A binder to this site on bacterial cytidine deaminase faced a mixed chemical surface. Nonpolar side chains lay among acidic and basic ones across helix, loop and strand, so covering the former meant accommodating charged groups and polar backbone nearby. All structures and effects on binding described here were computed, not measured.

The target sequence was: MITEALKARELAYAPYSKFKVGAALKTKSGKIYHGCNIENAAYSMCNCAERTALFKAYSDGEREFELLSVVADTHRPTPPCGACRQVIAELCSKDMKIVLTNLKGDIQETTVNDLLPGAFSPADLK

The starting binder, a nanobody (VHH), was: DVQLQASGGGSVQAGGSLRLSCVASQNVDDFAIIGWYRQVPGSQRERVALIIYKELNYAGSVEGRFTISRDNAKNSIYLQMNNLKPEDSAVYYCRAYLDRNYWGQGTQVTVSS

A model of the two together, with the target as the first chain:
Amino acid sequence: MITEALKARELAYAPYSKFKVGAALKTKSGKIYHGCNIENAAYSMCNCAERTALFKAYSDGEREFELLSVVADTHRPTPPCGACRQVIAELCSKDMKIVLTNLKGDIQETTVNDLLPGAFSPADLK
Amino acid sequence: DVQLQASGGGSVQAGGSLRLSCVASQNVDDFAIIGWYRQVPGSQRERVALIIYKELNYAGSVEGRFTISRDNAKNSIYLQMNNLKPEDSAVYYCRAYLDRNYWGQGTQVTVSS
């Protein structure tokens, strides 16, 4: 799964930040969806790698996920930004594995629930 | 199950060379991460040289002096260590990551001034 996230990262469109992120999402049926970050000059229109992979899987009708791998060139493995955490919390089970890596061989293995304790949920909408 | 066997350590004088070998129980292209770490007593293991997918990653302290390579036919990776310094003395461990970390047993490298 780390290798698939690295493949996805090669396709990133990040001309503004120069910061490339790759993601690979494995479904419980064994399918793998790639995602890379896709930036926009209007920064609110930027789309993260994790969200790209999840939306592709959802658009194919996949709903059950086993593992999300994310890779970026950082000093230490960096968890998703807040917006991506909210999308992950909405669309993924709390026990789904998340593997965060950098390009220095550092790995952080976690779950949706451990990464996003107390995250905003649909039940919080009034 | 993954097994890693490291070898090639020894004693050399400063400026000398050594070549470490790590034999895996399966094809080394199967691993997302494979390479070498080292540890001095009382310290954490530190990265030396890794193969990560298609890219090589070296610690700044060894860049230009050490070269990592692989031989898929022999399920092996190598660390060529040139221009060795006393501060390179450590136990060297090979690492592979597939679904979790796998570590070989260490091989001692000792560089005397």

Residues were numbered sequentially along each chain, not by an antibody scheme. Each mutant was made from and compared with the parent sequence, the best design up to that point, and mutations were carried forward only where stated.

The first mutant had serine in place of Asp29, a residue in the binder's CDR1 loop with no steady target contact. Predicted binding was essentially unchanged. Serine made no lasting contact either, suggesting that this position lay outside the interface.

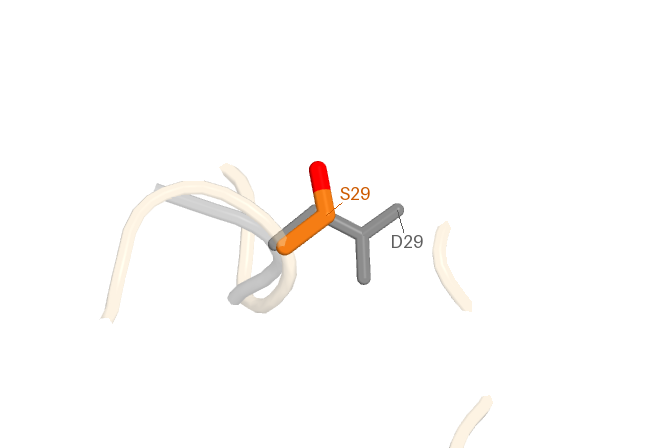
Serine (orange) in place of Asp29 (gray), with no target residue (blue in other close-ups) near enough to be drawn. In every panel, a dashed line is a polar contact in that particular model; the discussion ignores those that don't recur across predictions.

Arginine in place of Glu55 (CDR2) was paired with lysine in place of Arg100 (CDR3); neither original residue steadily touched the target. Predicted binding stayed about level. Arg55 lay near the like-charged target Arg9 and Lys100 only grazed target Glu109, so neither appeared to find a useful partner.

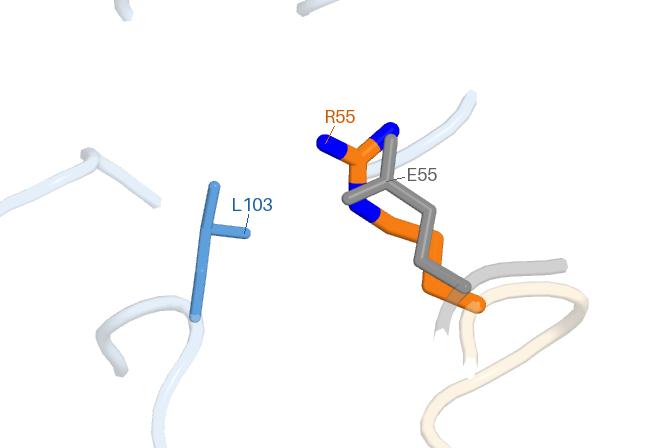
Arginine in place of Glu55, with target Leu103.

Glycine in place of Leu50 accompanied phenylalanine in place of Tyr97. Leu50 (CDR2) had brushed target Lys104 and Gly105, while Tyr97 (CDR3) had rested against target Ile2 and Ile107 and hydrogen-bonded to Glu109. The pair made little difference to predicted binding. Gly50 lost contact, Phe97 kept the packing without the hydrogen bond, and binder Ile52 reached target Leu6. The ring at position 97 probably mattered more than its hydroxyl.

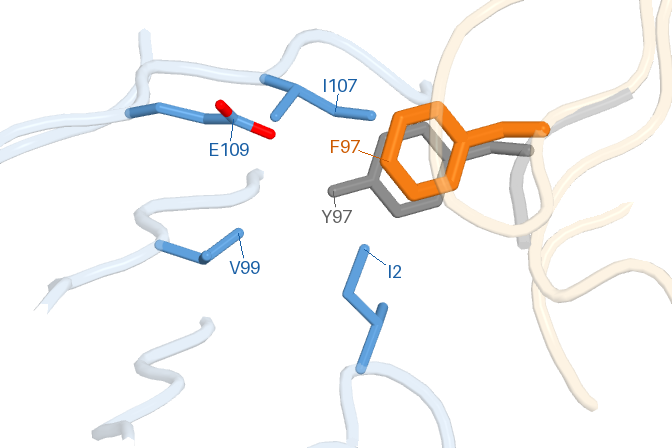
Phenylalanine in place of Tyr97, with target Ile2, Val99, Ile107 and Glu109.

Another mutant combined aspartate in place of Asn57 (CDR2), which had hydrogen-bonded to the backbone of target Leu103, with glutamine in place of the noncontacting Arg100. Predicted binding was comparable to that of the parent sequence. Asp57 only skimmed target Leu103 and Lys104, and Gln100 stayed free. The lost bond may have contributed little, or been offset by new contact between binder Ile52 and target Leu6.

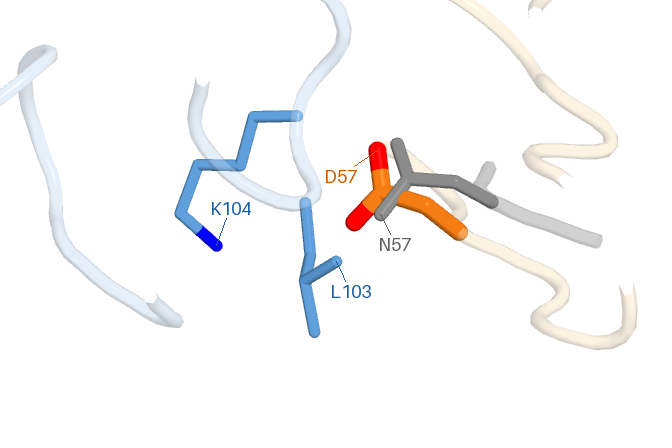
Aspartate in place of Asn57, with target Leu103 and Lys104.

Tyrosine was tried in place of Arg95, a CDR3 residue hydrogen-bonded to the backbone of target Gly105. Predicted binding was weaker. Tyr95 made only glancing contact with target Gly105 and Ile107, probably because a rigid ring could not position a donor as the long, flexible arginine did.

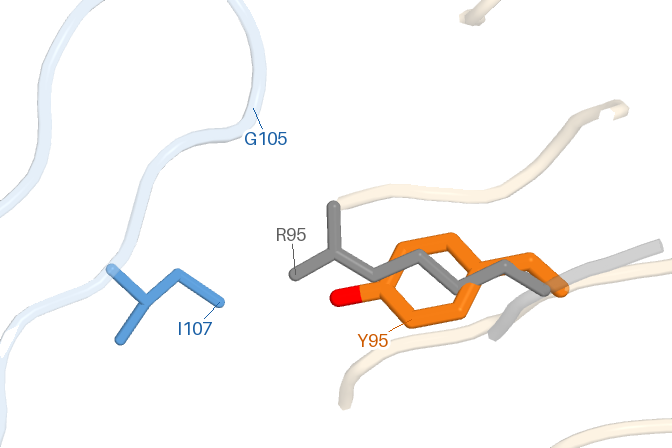
Tyrosine in place of Arg95, with target Gly105 and Ile107.

Lysine in place of Arg95, the partner of target Gly105, came with glycine in place of Asn101, a CDR3 residue without steady contact. This mutant was predicted to bind more weakly. Neither new residue engaged the target, suggesting that positive charge alone could not replace arginine's guanidinium group, although the glycine may also have contributed.

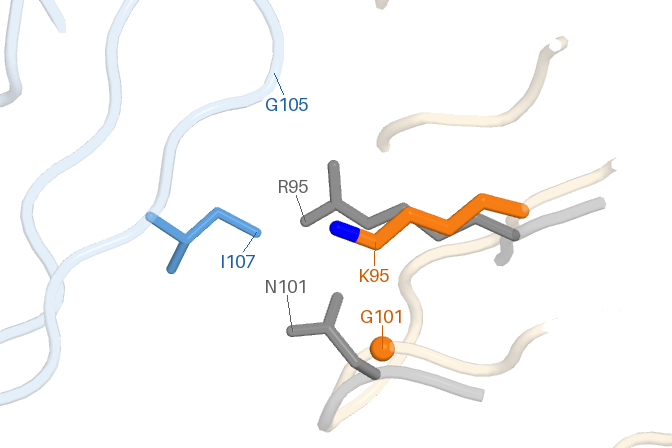
Lysine in place of Arg95 and glycine in place of Asn101, with target Gly105 and Ile107.

Tyrosine in place of Arg95 was next combined with histidine in place of Tyr97, at positions that together had contacted target Gly105, Ile2, Ile107 and Glu109. The result was weaker predicted binding. Tyr95 grazed Ile107 and His97 lay against it, but the hydrogen bonds and position 97's contact with Ile2 disappeared. Since Tyr95 was unfavorable alone, histidine's share remained uncertain.

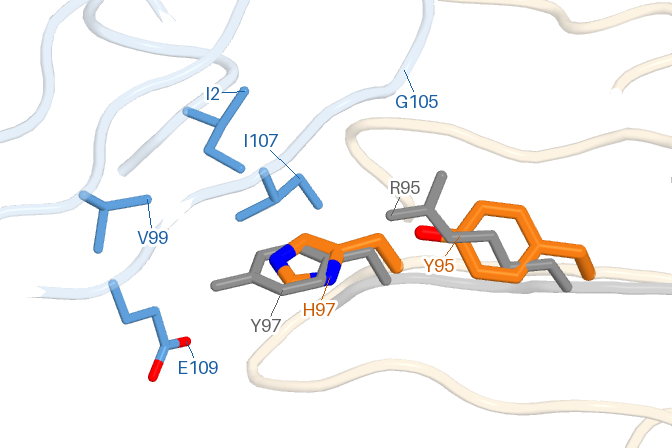
Histidine in place of Tyr97 and tyrosine in place of Arg95, with target Ile2, Gly105, Ile107 and Glu109.

Proline was placed in CDR2 in place of Tyr53, which had covered Thr3, Leu6 and Lys7 on the target helix, along with alanine in place of the noncontacting Asn101. Predicted binding was far weaker. The complex could not be modelled reliably, leaving no contacts to interpret. Proline plausibly removed aromatic packing and distorted the loop, but its effect was not isolated.

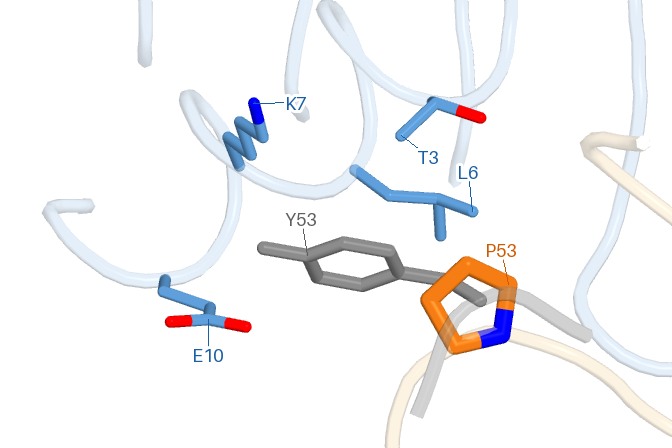
Proline in place of Tyr53, with target Thr3, Leu6, Lys7 and Glu10.

Leucine in place of Tyr97, the partner of target Ile2, Ile107 and Glu109, was joined by isoleucine in place of the unengaged Asn101. Predicted binding weakened. Leu97 kept the isoleucine contacts without the hydrogen bond, and Ile101 reached target Ile107, while binder Ile33 lost that contact and CDR2 packing shifted. Either the missing ring or this rearrangement could have been responsible.

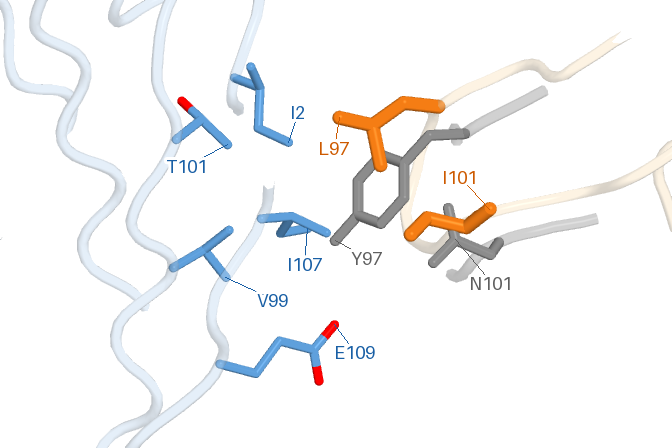
Leucine in place of Tyr97 and isoleucine in place of Asn101, with target Ile2, Ile107 and Glu109.

Tyrosine was tried in place of Glu55, which had no steady partner. Predicted binding was stronger, and this mutant became the parent sequence. Tyr55 hydrogen-bonded to target Glu10, probably benefiting from a neutral donor that could reach an acid which glutamate would tend to repel. The gain came despite binder Arg47, in the framework, now lying near the like charge of target Lys104.

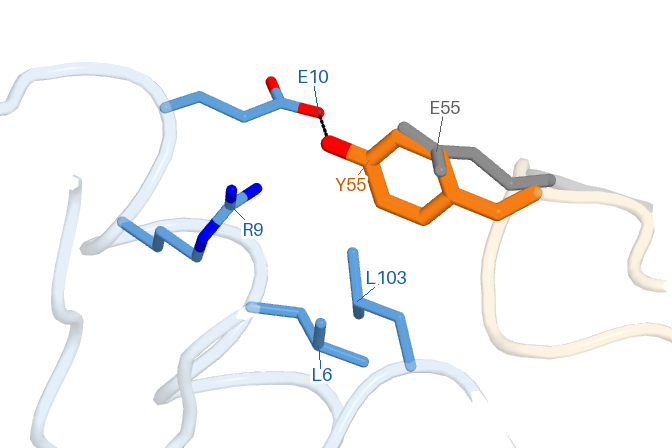
Tyrosine in place of Glu55, with target Leu6, Arg9, Glu10 and Leu103.

The next mutant carried leucine in place of Tyr53, whose ring lay across target Thr3, Leu6 and Lys7. It bound more weakly in the prediction. Leu53 retained only Leu6, suggesting that a smaller nonpolar side chain covered too little of the helix.

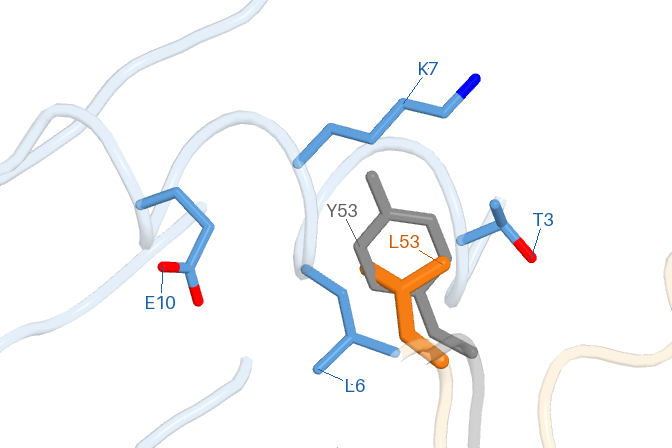
Leucine in place of Tyr53, with target Thr3, Leu6, Lys7 and Glu10.

Aspartate in place of Tyr55, the hydrogen-bond partner of target Glu10, gave weaker predicted binding. Asp55 had no stable contact, as might be expected of a short acid unable to donate that bond.

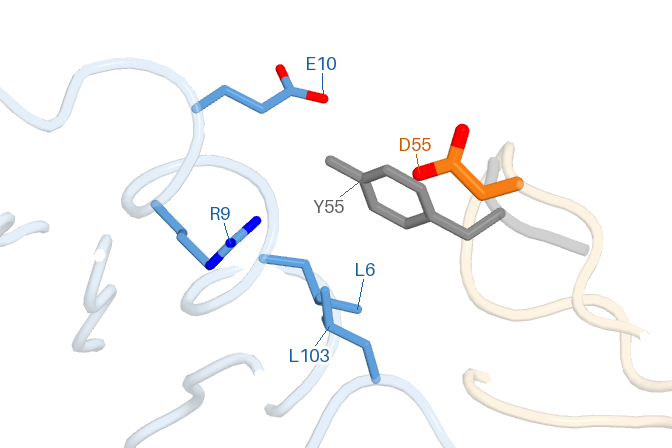
Aspartate in place of Tyr55, with target Leu6, Arg9, Glu10 and Leu103.

With phenylalanine in place of Leu50, which had lightly touched target Lys104 and Gly105, predicted binding was weaker. Phe50 pressed more fully against both, but binder Ile52 lost Lys104 and met target Leu6. The larger ring may have gained contact at its neighbor's expense.

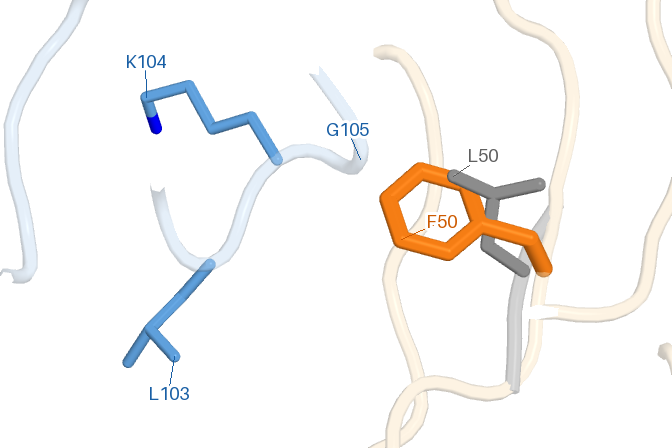
Phenylalanine in place of Leu50, with target Leu103, Lys104 and Gly105.

Serine in place of Tyr55 and isoleucine in place of Asn57 changed the residues bonded to target Glu10 and the Leu103 backbone, respectively. Together they weakened predicted binding. Ser55 made no steady contact and Ile57 merely brushed Leu103. Losing both bonds apparently outweighed a new one from binder Arg47 to the target Lys104 backbone.

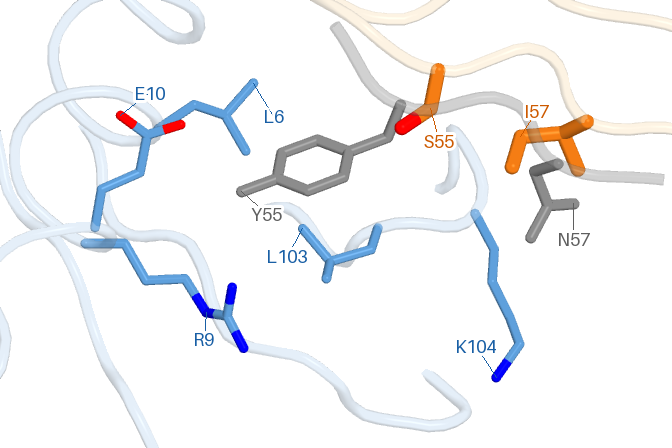
Serine in place of Tyr55 and isoleucine in place of Asn57, with target Glu10, Leu103 and Lys104.

Glutamine in place of Ile33 (CDR1), which had sat against target Gly105 and Ile107, was paired with leucine in place of Arg95, the donor to Gly105. Predicted binding was weaker than for the parent sequence. Gln33 kept only Gly105, Leu95 lost contact, and a salt bridge between binder Lys54 and target Glu10 disappeared. Any of these losses could have outweighed the contacts gained elsewhere.

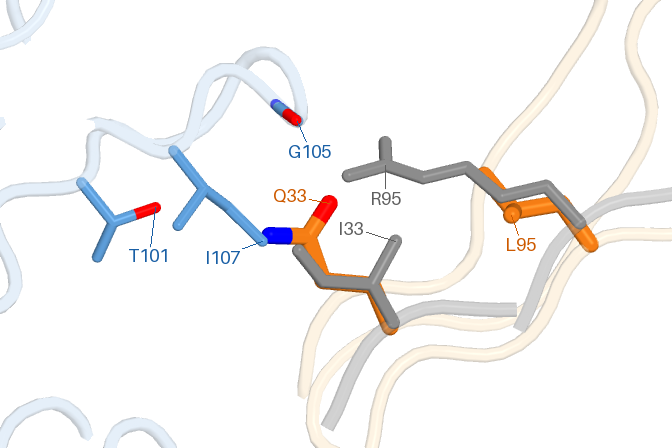
Glutamine in place of Ile33 and leucine in place of Arg95, with target Thr101, Gly105 and Ile107.

Lysine was introduced in place of Tyr53, the residue spanning target Thr3, Leu6 and Lys7. Weaker binding was predicted. Lys53 still touched Thr3 and Leu6 but not Lys7, while binder Tyr55 gained target Leu103. A slender, positive chain was probably a poor substitute for a broad ring beside a target lysine.

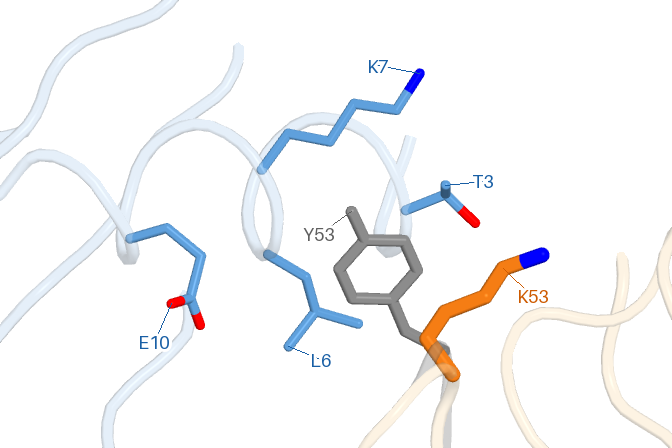
Lysine in place of Tyr53, with target Thr3, Leu6, Lys7 and Glu10.

Tryptophan in place of Tyr53, on the same helical patch, was combined with serine in place of Asn57, the partner of the target Leu103 backbone. Predicted binding strengthened, and both mutations were kept. Trp53 covered target Thr3, Leu6 and Lys7 and extended to Glu10, Ser57 preserved the backbone bond, and binder Tyr55 gained contact with target Leu6. The broader ring offered a plausible explanation, though neither mutation was tested alone.

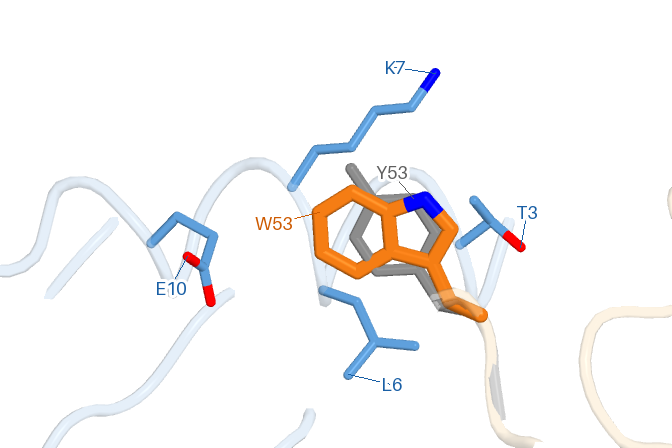
Tryptophan in place of Tyr53, with target Thr3, Leu6, Lys7 and Glu10.

This mutant, carrying Trp53, Tyr55 and Ser57, was the best overall. Its predicted binding was far stronger than that of the starting nanobody, and its interface was modelled with moderate confidence. Its sequence was: DVQLQASGGGSVQAGGSLRLSCVASQNVDDFAIIGWYRQVPGSQRERVALIIWKYLSYAGSVEGRFTISRDNAKNSIYLQMNNLKPEDSAVYYCRAYLDRNYWGQGTQVTVSS

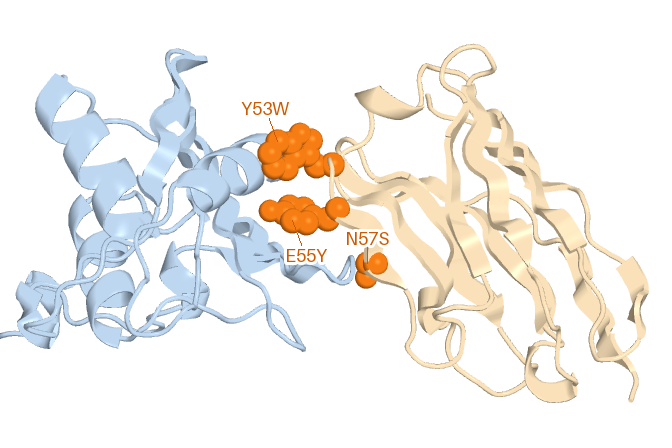
The whole final complex, with the target pale blue, the binder pale orange and side chains differing from the start as orange spheres.

Against the target helix, the predictions favored a broad aromatic side chain at binder position 53 and a tyrosine at 55 to hydrogen-bond with target Glu10, which also paired with binder Lys54. Along the target loop and strand, they favored arginine at 95 for the Gly105 backbone and tyrosine or phenylalanine at 97 against Ile107 and nearby Ile2. Position 57 accommodated small polar residues, while binder Ala32, Ile33 and Ile52 supplied the surrounding nonpolar contact. The changes tried at 29 and 100 mattered little. The predictions argued against nonaromatic residues at 53, short polar ones at 55, phenylalanine at 50 and replacing Arg95, even where its charge was kept.